The target was the heme-degrading monooxygenase IsdI from Exiguobacterium.

Target sequence: MWIVMNKLDVEKGKVEAVKSRFETTKGIESMDGFIRMQVLTDTSDETKDQVVIMTTWRDAASFENWRDSGAYKHAHKKRDDGTSDVKPIVLGNTVSQYEVAIEHGASTNHV

Starting nanobody (VHH), numbered sequentially along the chain: EVQLVESGGGLVQPGGSLTLSCAASGSRFHFFIMAWYRQAPGKKRELVAGIAFFEFTYYMDSVKGRFTISRDNAKNSVYLQMNSLRAEDTAVYYCTARESHTPNRPGREYWGQGTLVTVSS

Predicted structure:
Amino acid sequence: MWIVMNKLDVEKGKVEAVKSRFETTKGIESMDGFIRMQVLTDTSDETKDQVVIMTTWRDAASFENWRDSGAYKHAHKKRDDGTSDVKPIVLGNTVSQYEVAIEHGASTNHV
Amino acid sequence: EVQLVESGGGLVQPGGSLTLSCAASGSRFHFFIMAWYRQAPGKKRELVAGIAFFEFTYYMDSVKGRFTISRDNAKNSVYLQMNSLRAEDTAVYYCTARESHTPNRPGREYWGQGTLVTVSS
């Protein structure tokens, strides 16, 4: 099982604008080997916010097939109401990838 | 090594349109921040438009509503559609690519050689 984390450095106060782009999926959910996407937020730092796009895949090849496809490109055909910002609200990003070596689940109740 | 090659520049009349293309090679780009810069003679280089992962876009005020940045990750390409061109849009246009950081190193920044856009009657 393969996890990809795309950590976005976001202008302070702009996390909702970034997060809202992920309220609908744009074809990733239909990709072979896709397991889940989780959008994580951290507003604790005084100078910037963070959004992490964490995707979980069956294997690295399944992620690479999605990465190299155009599946998400159709999400941007529609311009929003002219809200392209004068300055970028995403200041940078860091991408990390992990193989899941050990997993523990809940033992009794449903999640 | 990442390489960027711009094309589509040329001479156009005021009110005309051009599409700039930037073909990238040597890496896969869907995590990159792509941008177009321009530099007119005697002026400093300025950020015209940018596009990040998940299609976060930026435009300088003077081009907003006239220019559209887009990308095609399957073709490793970024485009700048320039409409309603004005004399002040005359410049050399540069494609740029900024690599995402990894936990182990900062991302690199790459620049194309530029393509000339001339807007004159």

All structures and binding effects described here were predicted by computation, and none was measured in an experiment.

The first variant carried p.Glu55Gly in the binder's CDR2 and was predicted to be neutral. Glu55 had rested against target His76 and made a backbone hydrogen bond to target Arg21. The variant could not be placed reliably, but a backbone bond needs no particular side chain, which may explain the tolerance. The starting design remained the parent, the best design so far and the basis for the next variant.

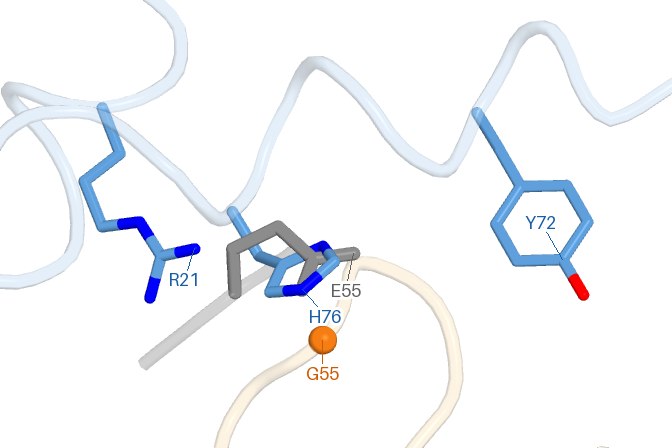
The p.Glu55Gly substitution near target Arg21, Tyr72 and His76, with the old side chain gray, the new one orange and target residues blue. Only one of the repeated predictions is pictured each time, with dashes for its possible hydrogen bonds; the description keeps to bonds found in a majority of the models.

With p.Pro103Ser in CDR3, computed binding went down. Pro103 had lain against target Ser96, and no dependable complex emerged with serine. Proline restricts the backbone, so its removal may have loosened the loop as well as that contact.

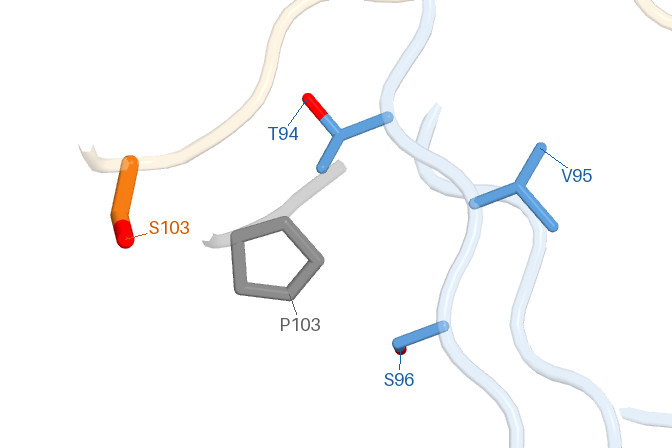
The p.Pro103Ser substitution beside target Thr94, Val95 and Ser96.

The CDR2 substitution p.Tyr58Val gave a poorer predicted binder. Tyr58 had packed against target Pro88, a common pairing of aromatic and proline rings. Valine was probably too short to replace it, although the variant's position on the target was uncertain.

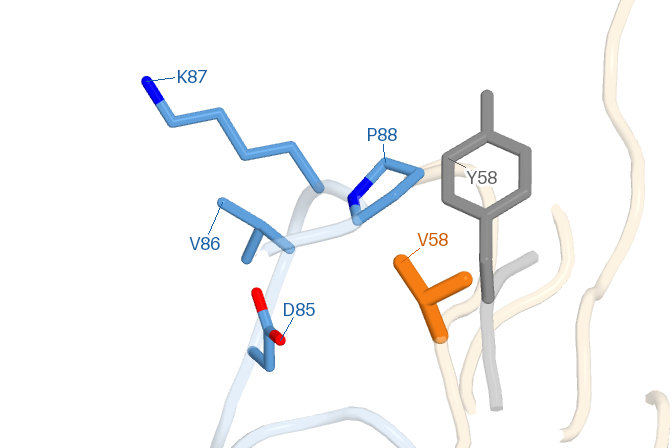
The p.Tyr58Val substitution beside the target loop from Asp85 to Pro88.

Together, p.Phe54Glu, p.Thr57Asn and p.Tyr58Leu were predicted to be deleterious. Phe54 had touched target Phe22 and Ile53, Tyr58 had met target Pro88, and Thr57 had no consistent partner. A charge beside hydrophobic residues and the loss of aromatic surface were both plausible costs, but the new contacts could not be established.

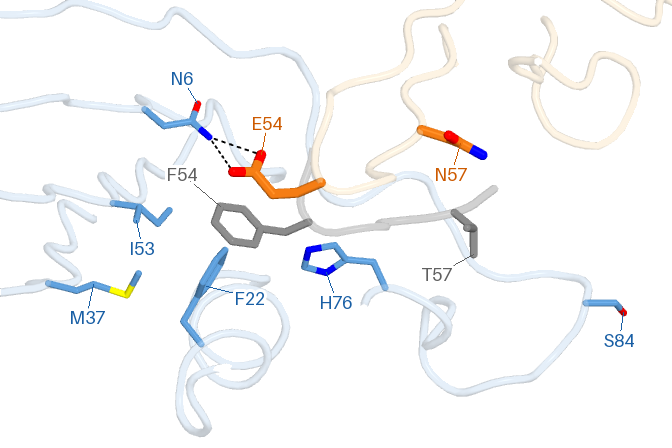
The p.Phe54Glu and p.Thr57Asn substitutions with target Phe22, Met37, Ile53 and Ser84.

A variant combining p.Phe54Met, p.Tyr58Phe and p.Thr102Asn was inferior by the score. It replaced the ring facing target Phe22 and Ile53 with a flexible chain, removed a hydroxyl near target Pro88, and changed a residue that had only grazed target Thr94 and Val95. Without a trustworthy structure, the cause stayed unclear.

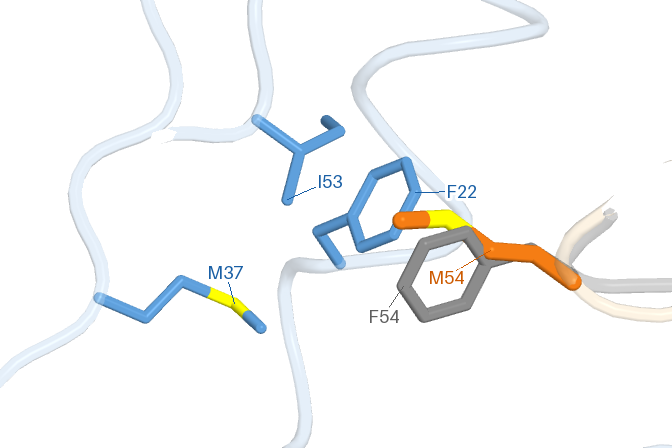
The p.Phe54Met substitution, overlaid on the parent's pose, near target Phe22, Met37 and Ile53.

Introducing p.His30Tyr, p.Ile33Tyr and p.Ser100His lowered computed binding. The original residues had contacted target Arg67, Gly92 and Asn93, respectively. Every replacement was larger, so crowding was possible, especially against the target strand, but the model settled on no clear arrangement.

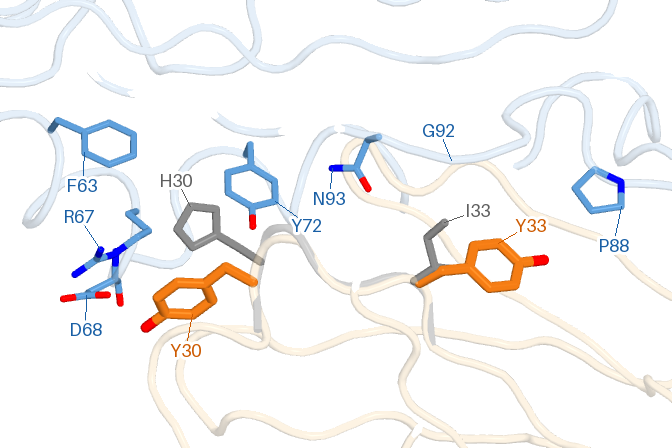
The p.Ile33Tyr and p.His30Tyr substitutions, overlaid on the parent's pose, near target Arg67, Gly92 and Asn93.

The variant with p.Phe31Trp, p.Phe54Val and p.Tyr58Asp was expected to be a weaker binder. Phe31 had nestled among target Asn6, Phe63 and Val95, where tryptophan may have been too bulky. The other substitutions removed rings from target Phe22, Ile53 and Pro88. The resulting complex was too uncertain to show which mattered.

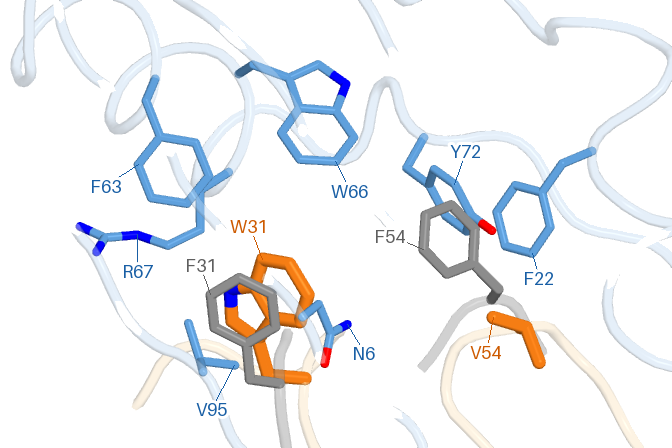
The p.Phe31Trp and p.Phe54Val substitutions with target Asn6, Phe22, Phe63 and Val95.

With p.His30Phe, p.Tyr58Trp and p.His101Ser, computed binding went up sharply, and this variant became the parent. His30 had packed against target Arg67 alone, whereas Phe30 also reached the target's aromatic Trp66 and Tyr72. Trp58 offered a broader ring to target Pro88. Ser101 preserved the contact with target Thr94 and the backbone-to-backbone hydrogen bonds with target Asn93 and Val95, so this strand pairing did not require histidine. Elsewhere, Phe31 gained target Val4 and Glu55 gained target Tyr72. Wider aromatic packing was a likely explanation, though this comparison could credit no single substitution.

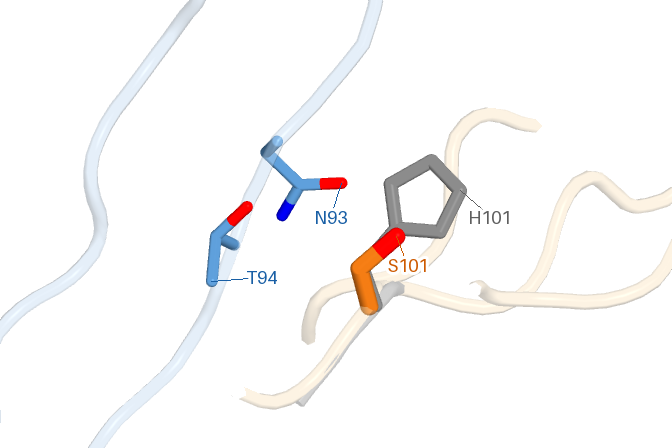
The p.His101Ser substitution beside target Asn93 and Thr94.

On that parent, p.Phe53Leu, p.Glu55Gly and p.Trp58Tyr produced a poorer predicted binder. Phe53 by then lay against target Phe22, Ile53 and Trp66, while leucine merely brushed target Asn6. Gly55 kept the backbone bond to target Arg21 but lost target Tyr72, and Tyr58 still met target Pro88. Binder Phe54 also traded target Met37 for Ile53. The loss of hydrophobic packing at position 53 was the most visible change and may have contributed.

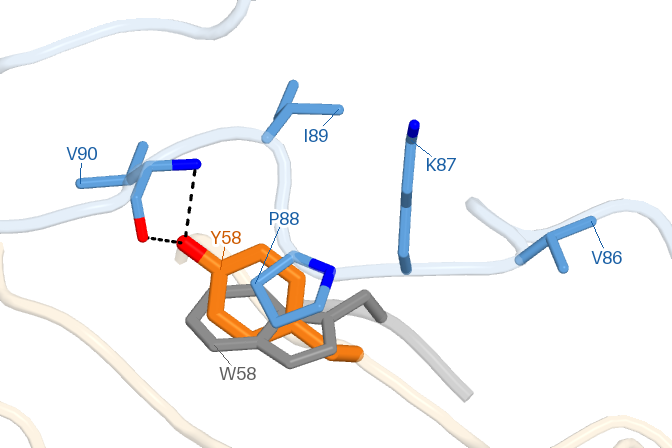
The p.Trp58Tyr substitution beside the target loop from Val86 to Val90.

The combination of p.Phe53Met, p.Phe56Tyr and p.Trp58Ile was predicted to be strongly deleterious. Met53 held on to target Trp66 but lost Phe22 and Ile53. Phe56 had covered Val18, Arg21 and Phe22 on a target helix, whereas Tyr56 touched target Arg21 and Val90. Ile58 stayed on target Pro88 with a smaller side chain. Withdrawal from the nonpolar surface around target Phe22 probably accounted for part of the decline.

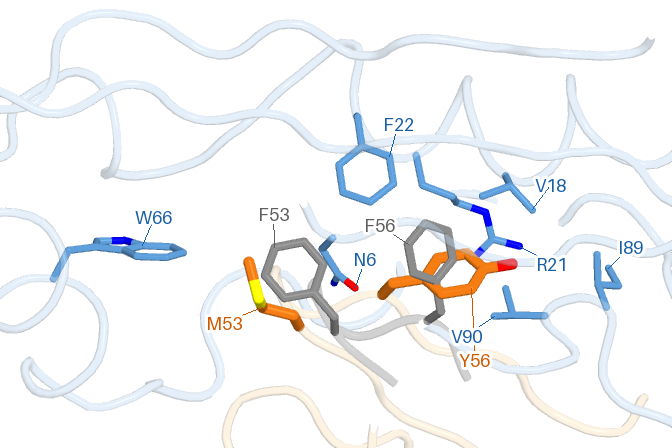
The p.Phe56Tyr and p.Phe53Met substitutions with target Val18, Arg21, Phe22, Trp66 and Val90.

Made alone, the reversion p.Phe30His was inferior to the parent by the score. Histidine still touched target Trp66, Arg67 and Tyr72 and even added a hydrogen bond to that tyrosine, though binder Glu55 stopped packing against it. This isolated a contribution from Phe30 and suggested that the aromatic patch suited a nonpolar ring. A new hydrogen bond does not always repay the cost of taking a polar group out of water.

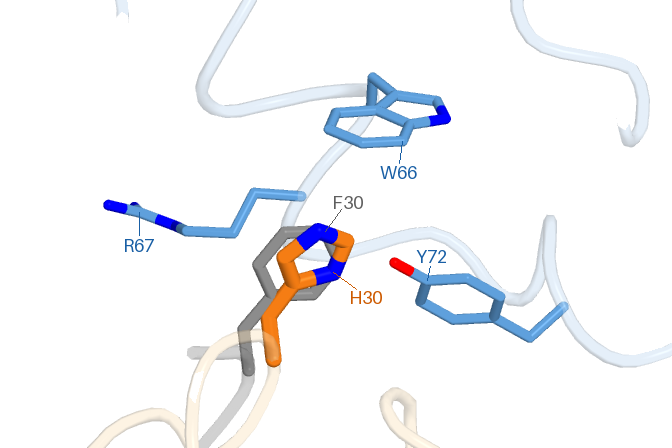
The p.Phe30His substitution among target Trp66, Arg67 and Tyr72.

When p.Phe31Leu, p.Ile33Pro and p.Arg98His were made together, computed binding fell steeply. Phe31 had contacted target Val4, Asn6, Phe63 and Val95, Ile33 had covered target Gly92, and Arg98 had hydrogen-bonded to the backbone of target Leu91. No convincing binding mode emerged. The substitutions may have undermined the hold on the target's strands, and proline may also have distorted the binder's own backbone.

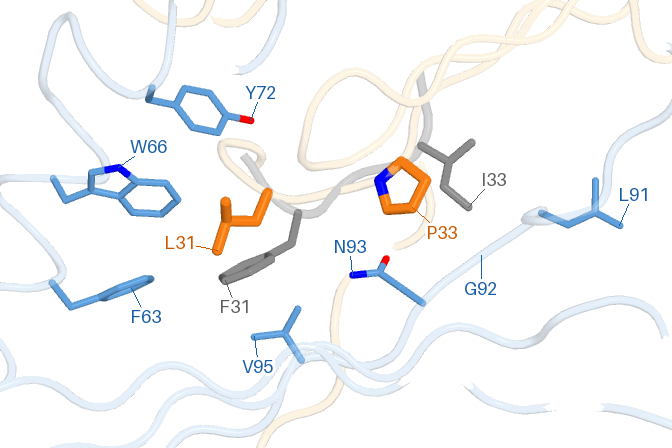
The p.Phe31Leu and p.Ile33Pro substitutions with target Phe63, Leu91, Gly92 and Val95.

The single substitution p.Phe56Ile was predicted to be beneficial and was carried into the new parent. Isoleucine touched the same target residues, Val18, Arg21 and Phe22, so its own contacts did not explain the gain. Elsewhere, binder Arg28, Ala52 and Phe54 picked up target Asp68, Val90 and Thr25, respectively, while Phe31 lost target Val4. A more compact hydrophobic side chain may have let CDR2 settle closer.

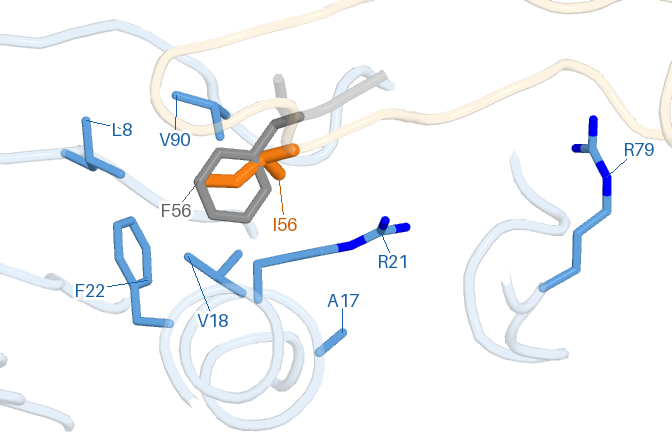
The p.Phe56Ile substitution near target Val18, Arg21, Phe22 and Val90.

Next, p.Phe54Trp gave a better predicted binder, which became the parent. Phe54 had been surrounded by target Arg21, Phe22, Thr25, Lys26, Met37 and Tyr72. Tryptophan kept these partners and extended to target Ile28 and Trp66. It also hydrogen-bonded to the backbone of target Arg21 and Thr24, while its own backbone bonded to target Tyr72. In the binder's framework, Leu47 gained target Lys87. The indole probably suited this pocket because it combined a larger hydrophobic face with an NH donor that phenylalanine lacks.

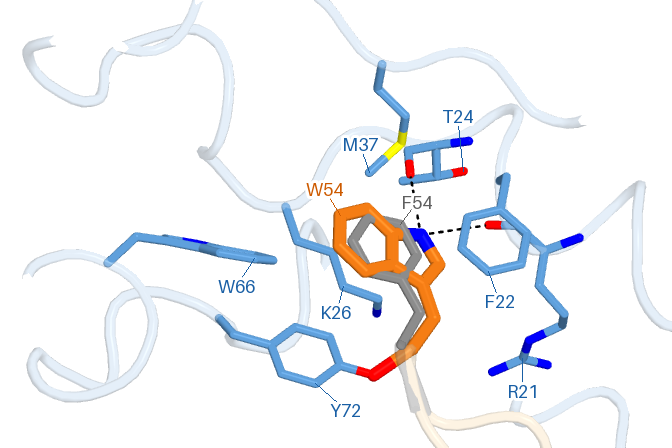
The p.Phe54Trp substitution among target Arg21, Phe22, Thr24, Met37, Trp66 and Tyr72.

A variant bearing p.Trp54Phe, p.Glu55Gly and p.Trp58Tyr was expected to be a much weaker binder. Position 54 lost its hydrogen bonds and its reach to target Ile28 and Trp66. In this parent, Glu55 had formed a salt bridge with target Lys26 and a hydrogen bond with target His74, both impossible for glycine, so its earlier neutrality may no longer have applied. Tyr58 touched target Lys87 and Pro88, where tryptophan had spanned Pro88, Ile89 and Val90. These losses plausibly added up.

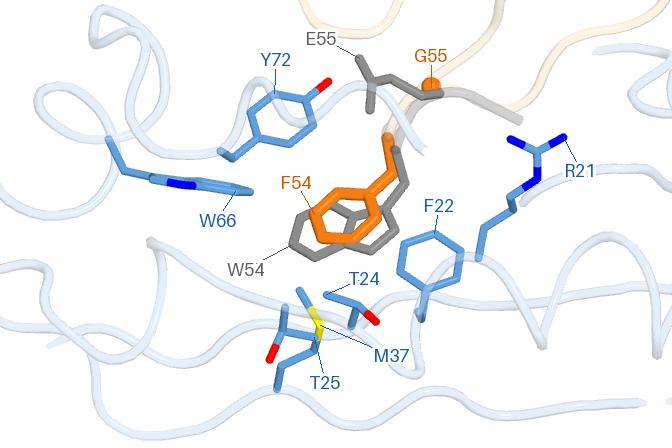
The p.Trp54Phe and p.Glu55Gly substitutions with target Arg21, Thr24, Trp66 and Tyr72.

The set p.Phe30Val, p.Phe53Leu and p.Trp54Phe proved far inferior by the score. Val30 only skimmed target Trp66 and Arg67, Leu53 lost target Phe22 and Ile53, and Phe54 packed against just Phe22, Met37 and Tyr72 of the target. The salt bridge from Glu55 to target Lys26 also disappeared. All three side chains had shrunk, probably leaving the region around target Trp66 underfilled.

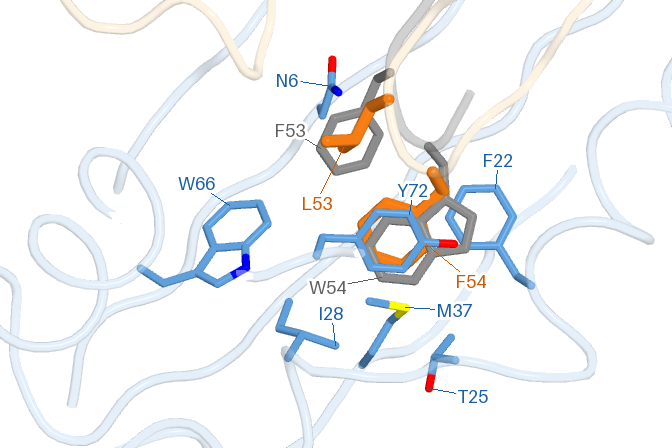
The p.Trp54Phe and p.Phe53Leu substitutions with target Asn6, Phe22, Met37, Trp66 and Tyr72.

In CDR1, p.Arg28His left computed binding essentially unchanged, and the parent was retained. Both residues made only glancing contact with target Asp68, consistent with a peripheral position. Binder Glu55 lost its backbone bond to target Tyr72 at no evident cost.

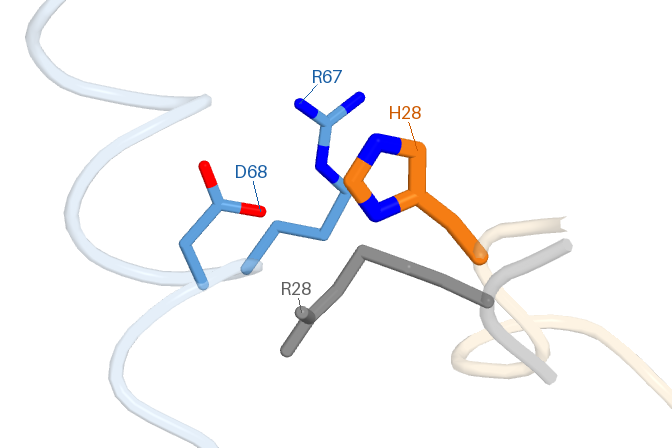
The p.Arg28His substitution near target Arg67 and Asp68.

Combining p.Trp54Tyr, p.Ile56Phe and p.Trp58Tyr yielded a far poorer predicted binder. Tyr54 made a backbone bond to target Arg21 but packed only against target Phe22 and Tyr72, while Phe56 kept isoleucine's partners. Tyr58 moved toward target Val86 and Lys87, bonding to the former's backbone and giving up target Ile89 and Val90. Binder Ile33 and Leu47 also lost contacts with that loop. Tyrosine thus reproduced the packing of neither tryptophan, which probably added to the cost of undoing p.Phe56Ile.

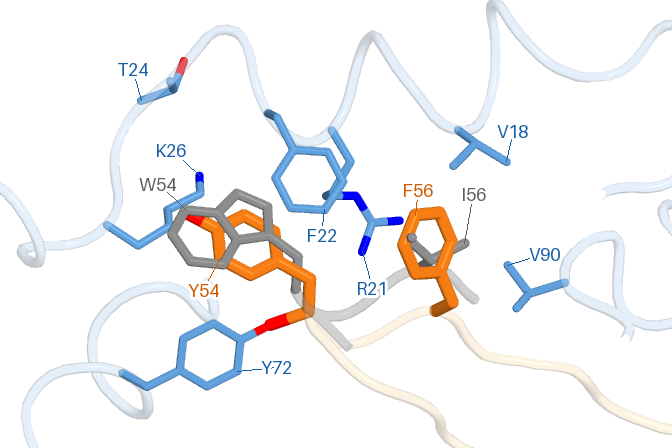
The p.Trp54Tyr and p.Ile56Phe substitutions with target Val18, Arg21, Phe22, Tyr72 and Val90.

The best design overall carried p.His30Phe, p.Phe54Trp, p.Phe56Ile, p.Tyr58Trp and p.His101Ser. It was a far better predicted binder than the starting nanobody, and its interface was modelled with confidence.

Final sequence: EVQLVESGGGLVQPGGSLTLSCAASGSRFFFFIMAWYRQAPGKKRELVAGIAFWEITWYMDSVKGRFTISRDNAKNSVYLQMNSLRAEDTAVYYCTARESSTPNRPGREYWGQGTLVTVSS

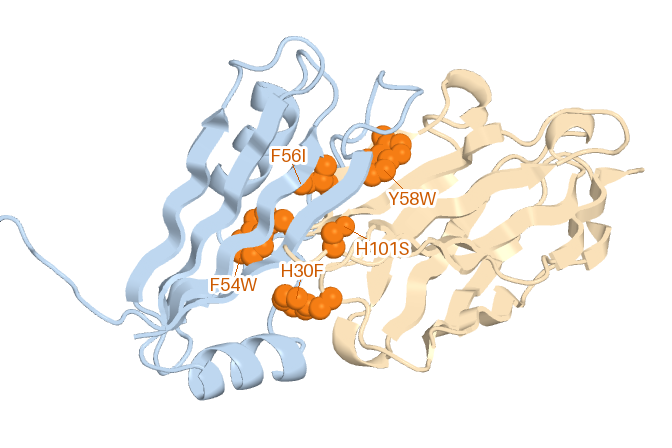
The whole final complex, with the target pale blue, the binder pale orange and the side chains that differ from the start as orange spheres.

Against this target, the predictions favored a largely aromatic interface built on CDR1 and CDR2. Single substitutions gave the clearest support to three choices: tryptophan at binder position 54, filling the pocket around target Phe22, Met37 and Trp66 while bonding to the backbone; compact, hydrophobic isoleucine at 56, against the target helix bearing Val18; and nonpolar phenylalanine at 30, beside target Trp66 and Tyr72. Phenylalanines at 31 and 53, and tryptophan at 58 along target Pro88 to Val90, also appeared preferable, although that evidence came mostly from combined substitutions. In CDR3, a small serine at 101 sufficed for backbone pairing with target Asn93 and Val95, and proline was preferred to serine at 103. Glu55 supplied a salt bridge to target Lys26 whose value was not isolated, while position 28 accepted arginine or histidine.

The predictions disfavored variants that shrank the rings at 30, 31, 53, 54 or 58, put charged or more polar groups against the hydrophobic patches, or included tyrosine or proline at 33. Bulk helped only where it appeared to fit, as the opposite size preferences at positions 54 and 56 showed.